# Ranking minibinder variants against a bacterial chitooligosaccharide deacetylase

Target deacetylase: MRVGFWRIRDALRERGIKPTMAINGRVCENYPRIAEAALELDWEFMGHGYLQGPMHKHDDQQEQIDRAVAAIEKFSGKKVRGWESPGLTETFQTIDCLARAGVEYVADWVLDDQPVEIETSEGPMLSVPYTVETNDITMMALQQHSSDEMFKRSKDQFDRLYQESTDSARIMSISLHMYLTGAPHRIKYFEDILDYIQGHSDVAVVPGEQIMDWYRAAHGSNA

Starting minibinder: QLDLNADSERLETIIILSAIVEHYQGNDDSVEEFIERHSSFFSEEQKEIVREIFEEYGLKNGAELVEFFKKDGVKMFVIIYPHVDDN

A model of the two together, with the target as the first chain:
Amino acid sequence: MRVGFWRIRDALRERGIKPTMAINGRVCENYPRIAEAALELDWEFMGHGYLQGPMHKHDDQQEQIDRAVAAIEKFSGKKVRGWESPGLTETFQTIDCLARAGVEYVADWVLDDQPVEIETSEGPMLSVPYTVETNDITMMALQQHSSDEMFKRSKDQFDRLYQESTDSARIMSISLHMYLTGAPHRIKYFEDILDYIQGHSDVAVVPGEQIMDWYRAAHGSNA
Amino acid sequence: QLDLNADSERLETIIILSAIVEHYQGNDDSVEEFIERHSSFFSEEQKEIVREIFEEYGLKNGAELVEFFKKDGVKMFVIIYPHVDDN
């Protein structure tokens, strides 16, 4: 059992926040208790490969994507609407494969602070913003910052986007891993940034699928 | 004023309303005219939530809804991505 998952689950549940869980398809098979807990809380299940590994090193990307989507959908009974490639390693061919699998948005590219439409052979795909530097792998494993960087950097990113959100809503993400943010000495700073964000009555903490639905209601349905 | 920590159906409805008011042109619409005009965005449960929002905040028409959301609508979104890897 991955102890850090339960700390992150509790931090989110206590605050009424439903996240977008980036999950390997094989986790549903190997760690069903974790996946069941997320399902009971109605978390979004976002595809994150079948196994951990770079997408561009697979000879059959369509098959790997289909396997991951099938495993998650079989387990959850929910449509996989979003995808984040392991290690953010998608190719142009990856986007077409995702669209063929019925995926509606990707969280792979830092293209803008707002959603961006991508044309595919199967119709439009949405790129939902992904904030690379508010990721605990980036902060802790790569840049080797202390645990309070989770709060400090996320606050600075949030404050500036909040200030700039005058004409249209801006989007920020916080990415975390069970073995980093779920550590006892780190979880406090994640809780602190959640409390800080929720202190703003005009800010919504939502899963990526709701960003997609928002964008379509504002921009995408006029065809 | 808006409860952005509400249950998921109400929060989804509020988020869709905030998007609609960015381009909505039917300012004199009654509550039912508003719902009919935008029926493709809402489930039947969500339509009832829209009615509840109009009533709760004393909004009588589309123009009042637009004004309410310009003042008290959603300004920014945050997505939390917990990663559960098979390692």

The 87-residue binder meets the target in two ways. Binder residues 76–84 form a strand that pairs with the target strands around T20–A22, R170–L176 and A204–V206. The binder's first helix lies against target V206 and the helix carrying Q210, W214 and A218. All structures and binding effects here are predicted, and none is measured.

Each trial mutates the current lead, the best design so far, and is compared with it.

Trial 1. L11S ranks about level with the starting design and is not kept. Binder L11, on the first helix, rests against target V206, whereas the smaller serine finds no steady partner. New hydrogen bonds between the binder's N-terminus and target S201 may offset the loss.

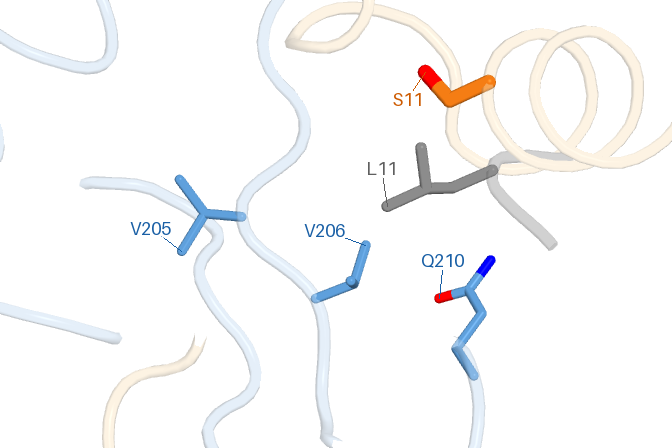
L11S beside target V205, V206 and Q210, with the old side chain gray, the new one orange and target residues blue. The close-ups each come from a single predicted structure, whose polar contacts are dashed; some don't hold up in repeat predictions, and the text doesn't count them.

Trial 2. For K75N, the predicted effect is neutral, so lysine stays. Just before the binder strand, K75 touches target Y162, S165 and D202. Asparagine sits against target S165 and A169, and its backbone pairs with R170 instead of D202. One polar arrangement seems to substitute for another.

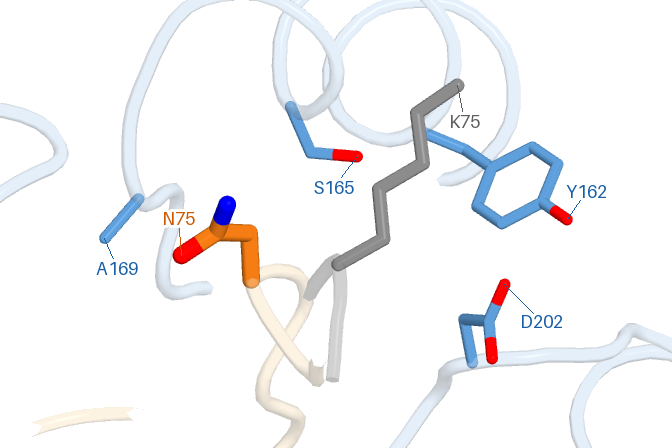
K75N with target Y162, S165, A169 and D202.

Trial 3. D85E leaves the ranking much as it is, and aspartate remains. In the binder's tail, the longer glutamate keeps the contact with target Q52 and reaches H48, but backbone hydrogen bonds to target R2 disappear. These changes may cancel.

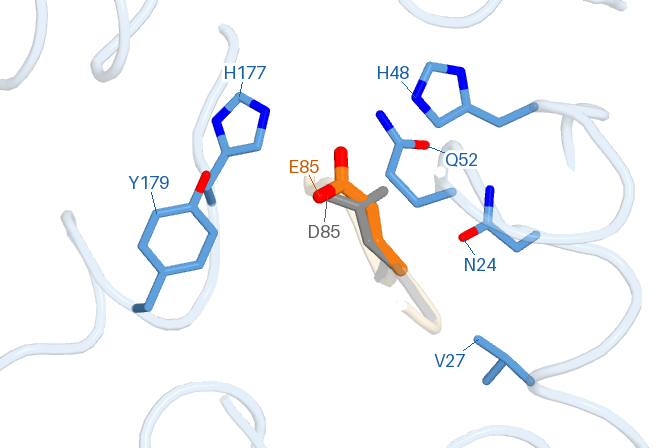
D85E near target N24, H48, Q52 and H177.

Trial 4. F77N ranks far worse and is dropped. On the binder strand, F77 fills a largely nonpolar pocket of target A169, I171, A204, V206, I211 and W214. Asparagine preserves the backbone pairing but touches only V206 and I211. A small amide probably underfills the pocket and gives up water for little in return.

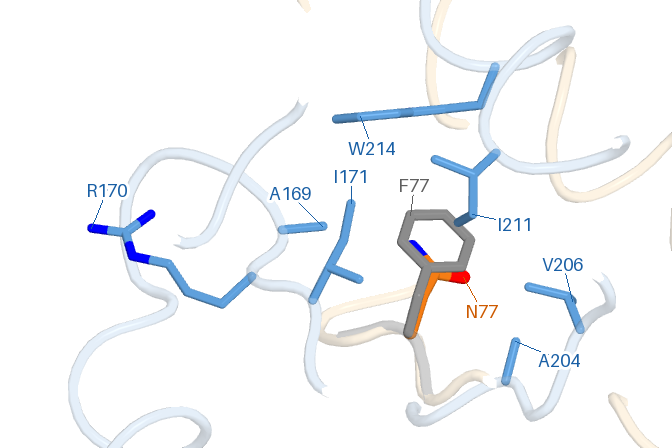
F77N among target I171, A204, V206, I211 and W214.

Trial 5. I79V makes no appreciable difference, and the current lead stands. Valine keeps the strand's pairing and its contacts with target P207 and I211, exchanging G208 for S173. Both side chains are nonpolar and beta-branched, which suits a strand and may explain the tolerance.

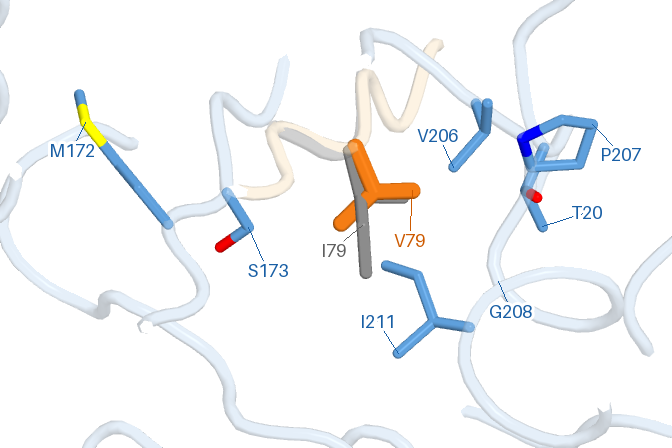
I79V with target S173, P207, G208 and I211.

Trial 6. The predicted effect of E12K is positive, and the variant becomes the current lead. Either side chain on the binder's first helix touches target Q210, and binder S8 loses a hydrogen bond to target K18, so the contacts do not explain the gain. Charge might: in trials 3 and 4, binder E12 lies near target D213, a repulsion that lysine would remove.

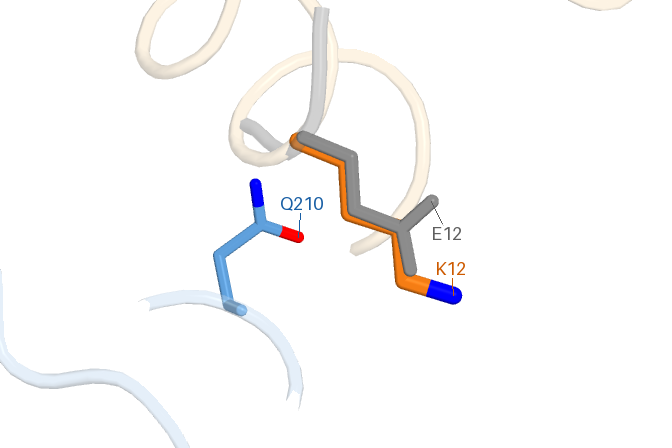
E12K beside target Q210.

Trial 7. With I15V, the design ranks about the same, so isoleucine is retained. Binder I15 spans target V206, Q210 and W214, while the shorter valine reaches only W214. Binder F77 picks up contact with target V206, perhaps covering for the helix.

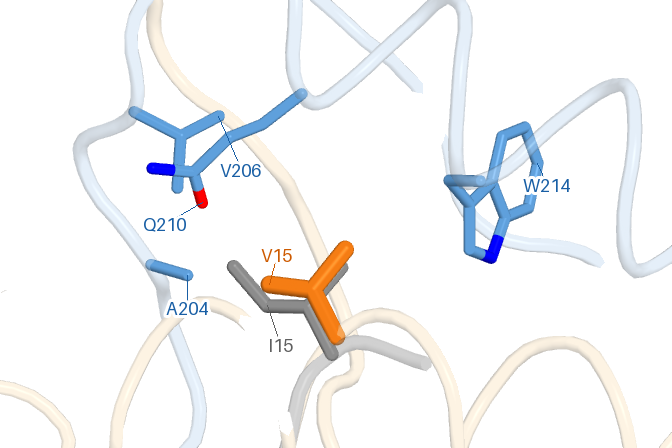
I15V facing target V206, Q210 and W214.

Trial 8. V74I is predicted to be neutral and is not carried forward. This binder loop residue only grazes target D202 and A204, and isoleucine adds just a glancing contact with A169. The extra carbon apparently has little surface to bury.

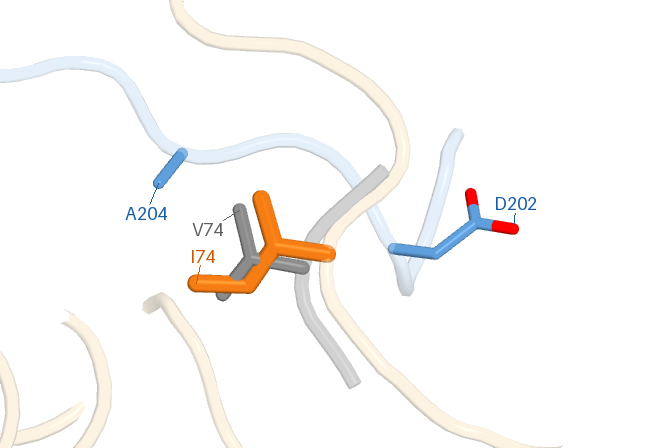
V74I near target D202 and A204.

Trial 9. F77M ranks better and joins E12K in the current lead. Methionine keeps the contacts with target I171, I211 and W214, gives up A169 and A204, and adds V206. Nearby, the backbone of binder K75 gains hydrogen bonds to target S165 and R170. Taken with F77N, this suggests that the pocket needs a sizeable nonpolar group, and that a flexible one fits more easily than a rigid ring.

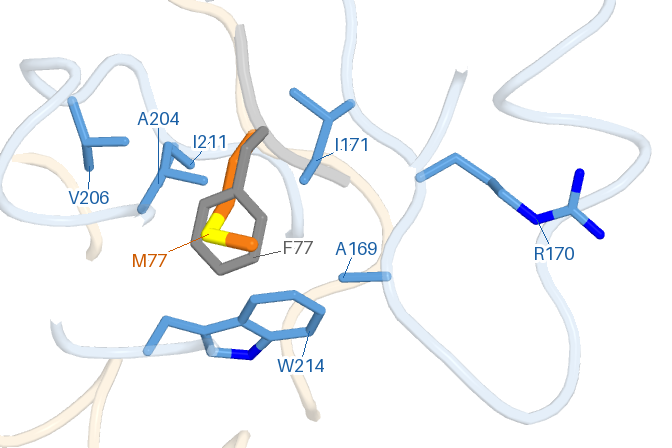
F77M among target I171, A204, V206, I211 and W214.

Trial 10. P82K has a strongly negative predicted effect and is discarded. Within the binder strand, proline nestles against target P19, T20, M21 and L176. The lysine variant cannot be placed reliably on the target, so its contacts are unknown. A long, charged side chain plausibly does not fit this snug site.

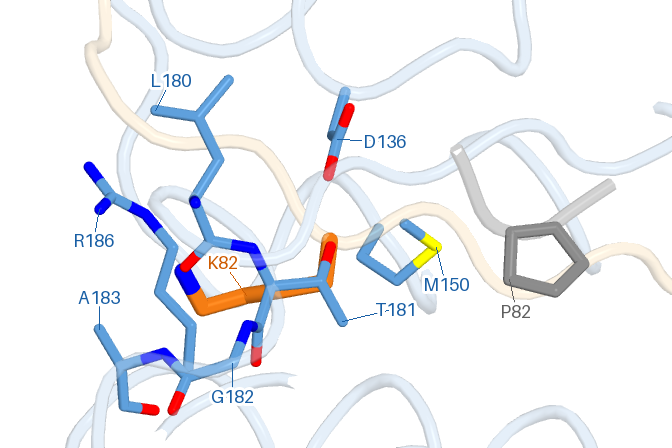
P82K, laid onto the earlier design's pose, with target D136, M150, L180 and R186.

Trial 11. H23R ranks alongside the current lead, which keeps its histidine. Both residues touch target A218 from the binder's first helix, but arginine lacks histidine's hydrogen bond to the A218 backbone. That bond appears to contribute little.

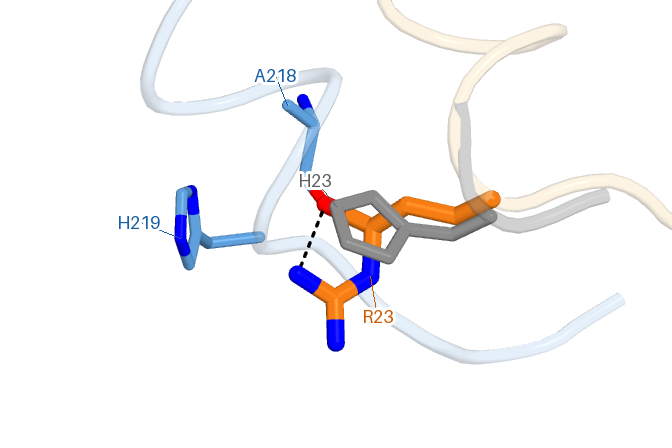
H23R beside target A218 and H219.

Trial 12. The ranking holds steady with Y81L, and tyrosine stays. On the binder strand, Y81 contacts target T20, M46, A107, Y130, S173 and S175 and hydrogen-bonds to the P129 backbone. Leucine retains only T20, Y130 and S175, along with the backbone pairing to I174 and L176. That pairing may matter more than the ring's reach.

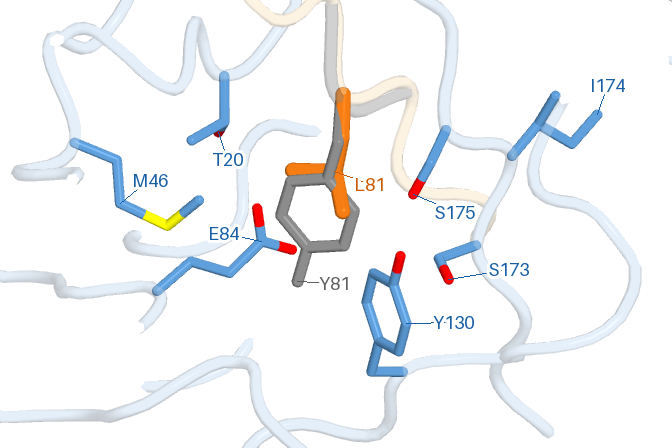
Y81L with target T20, M46, Y130 and S175.

Trial 13. H83F has a neutral predicted effect and is not adopted. Phenylalanine takes histidine's place on the binder strand, among target A22, H48, E84, S175 and H177. It loses the side-chain hydrogen bonds to target E84 and the L176 backbone, but added contact with Y130 may compensate.

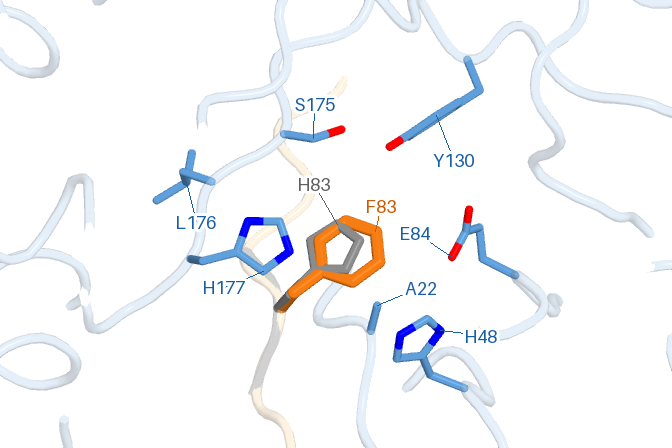
H83F among target H48, E84, Y130 and H177.

Trial 14. Y81Q ranks about the same, leaving the current lead in place. Glutamine sheds most of tyrosine's packing but hydrogen-bonds to target E84 and S175. Aromatic, aliphatic and polar residues thus fare alike at this binder position, possibly because all preserve the strand pairing.

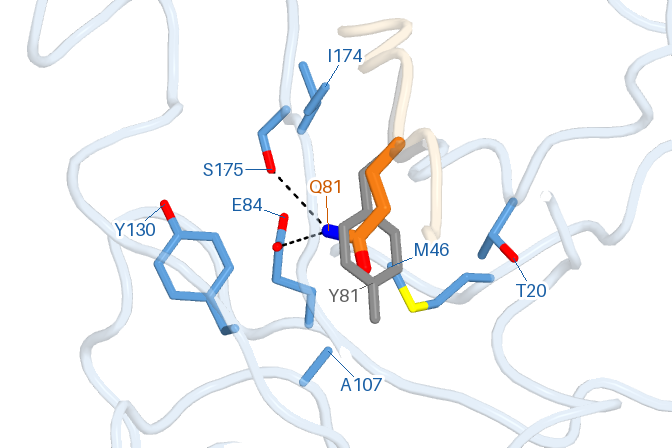
Y81Q with target T20, E84, Y130 and S175.

Trial 15. For A19G, the predicted effect is positive, and it enters the current lead. On the binder's first helix, alanine touches target W214, A217 and A218. Glycine instead makes a backbone hydrogen bond with A218, and binder E22 gains contact with target W214 and A218, although binder I16 loses target D213 and A217. Glycine usually destabilizes helices, but removing the methyl group may let this stretch settle closer to the target.

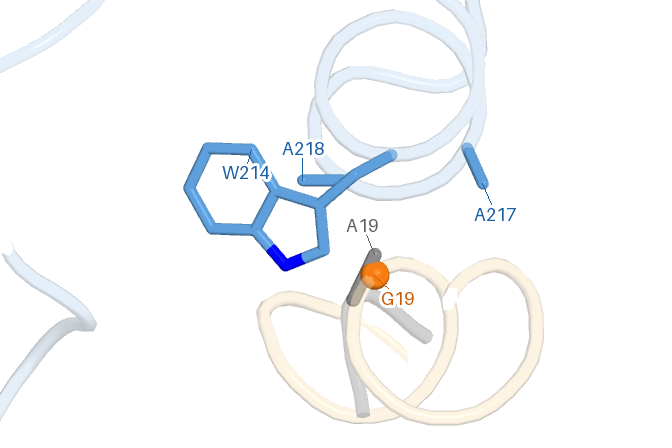
A19G facing target W214, A217 and A218.

Trial 16. K75I ranks far worse, so lysine is kept. Binder K75 lies against target Y162, S165 and D202, and its backbone hydrogen-bonds to S165 and D202. Isoleucine merely touches D202. Since asparagine is tolerated in trial 2, the lost charge is an unlikely cause. A branched, nonpolar residue may instead disturb the loop's hydrogen bonding.

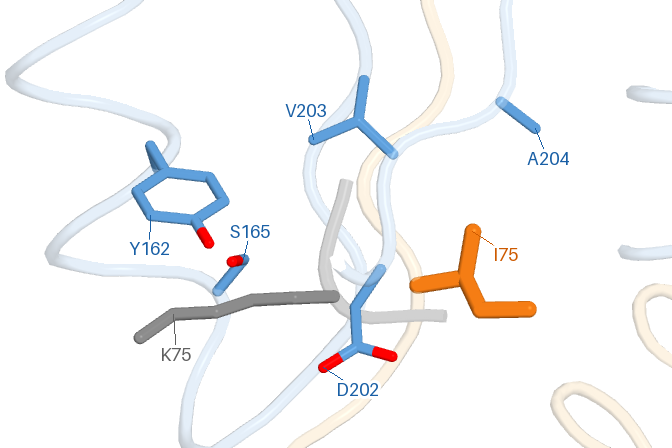
K75I with target Y162, S165 and D202.

Trial 17. H83L brings essentially no change in rank and is set aside. Leucine keeps the contacts with target A22, S175 and H177 and the backbone pairing with L176, while losing H48 and E84. As with phenylalanine, the binder seems able to do without histidine's side-chain hydrogen bonds.

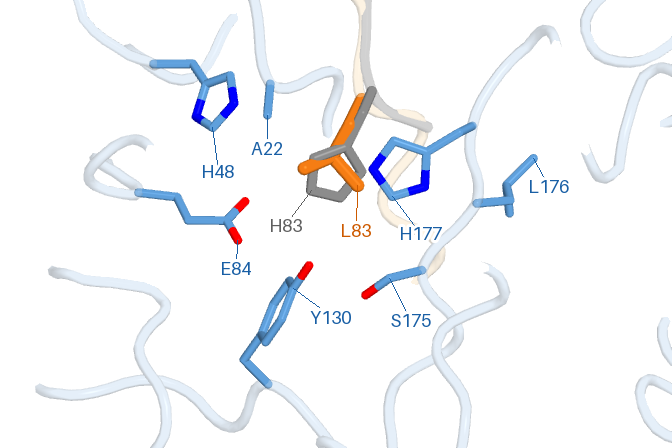
H83L among target A22, H48, E84, S175 and H177.

Trial 18. The predicted effect of E22N is neutral, and glutamate remains. From the first helix, binder E22 hydrogen-bonds to target S168 and touches W214 and A218, whereas asparagine reaches only A218. The lost contacts seem dispensable, so they are unlikely to account for the gain from A19G.

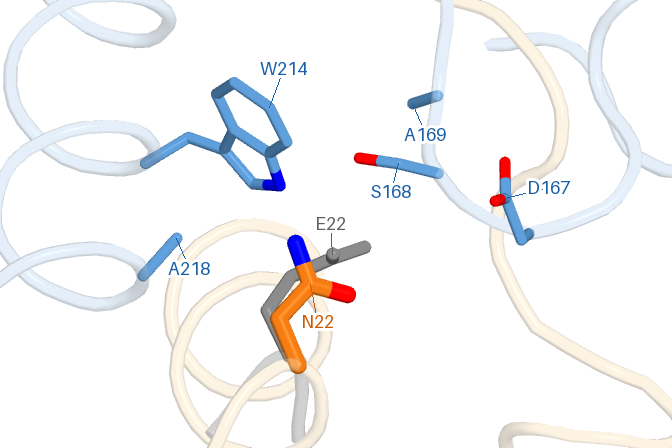
E22N near target S168, W214 and A218.

The best design overall carries E12K/A19G/F77M and ranks far better than the start.

Final minibinder: QLDLNADSERLKTIIILSGIVEHYQGNDDSVEEFIERHSSFFSEEQKEIVREIFEEYGLKNGAELVEFFKKDGVKMMVIIYPHVDDN

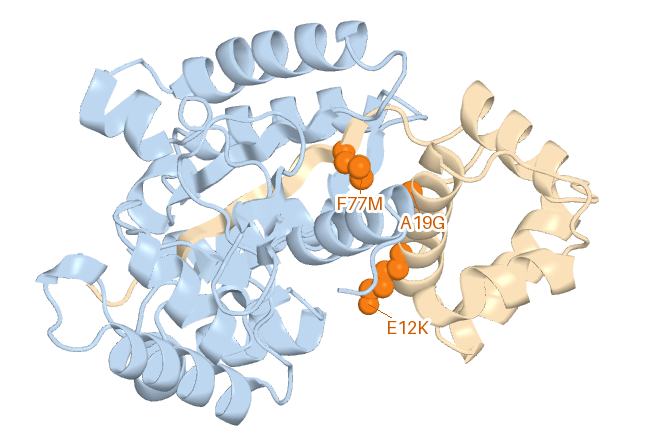
The whole final complex, with the target pale blue, the binder pale orange and the E12K/A19G/F77M changes as orange spheres.

Against this target, the predictions favor a binder strand at positions 76–84 that pairs with the target's strands along its length. Binder position 77 prefers a sizeable nonpolar side chain against target I171, V206, I211 and W214, with methionine the best of those tried. Position 82 favors proline over lysine, and position 75 suits lysine or asparagine, both of which keep the loop's backbone bonded to the target. Binder M76, V78, I80 and V84 make broad nonpolar contacts in the model, though no trial tests them. On the binder's first helix, the predictions favor lysine over glutamate at 12, beside target Q210, and glycine at 19, against target A218.

There is more freedom at binder position 79 (isoleucine or valine), 81 (tyrosine, leucine or glutamine) and 83 (histidine, phenylalanine or leucine), and the mutations tried at 11, 15, 22, 23, 74 and 85 each change little. For predicted binding, the choices to avoid are a small polar residue such as asparagine at 77, a long charged one such as lysine at 82, and a branched nonpolar one such as isoleucine at 75.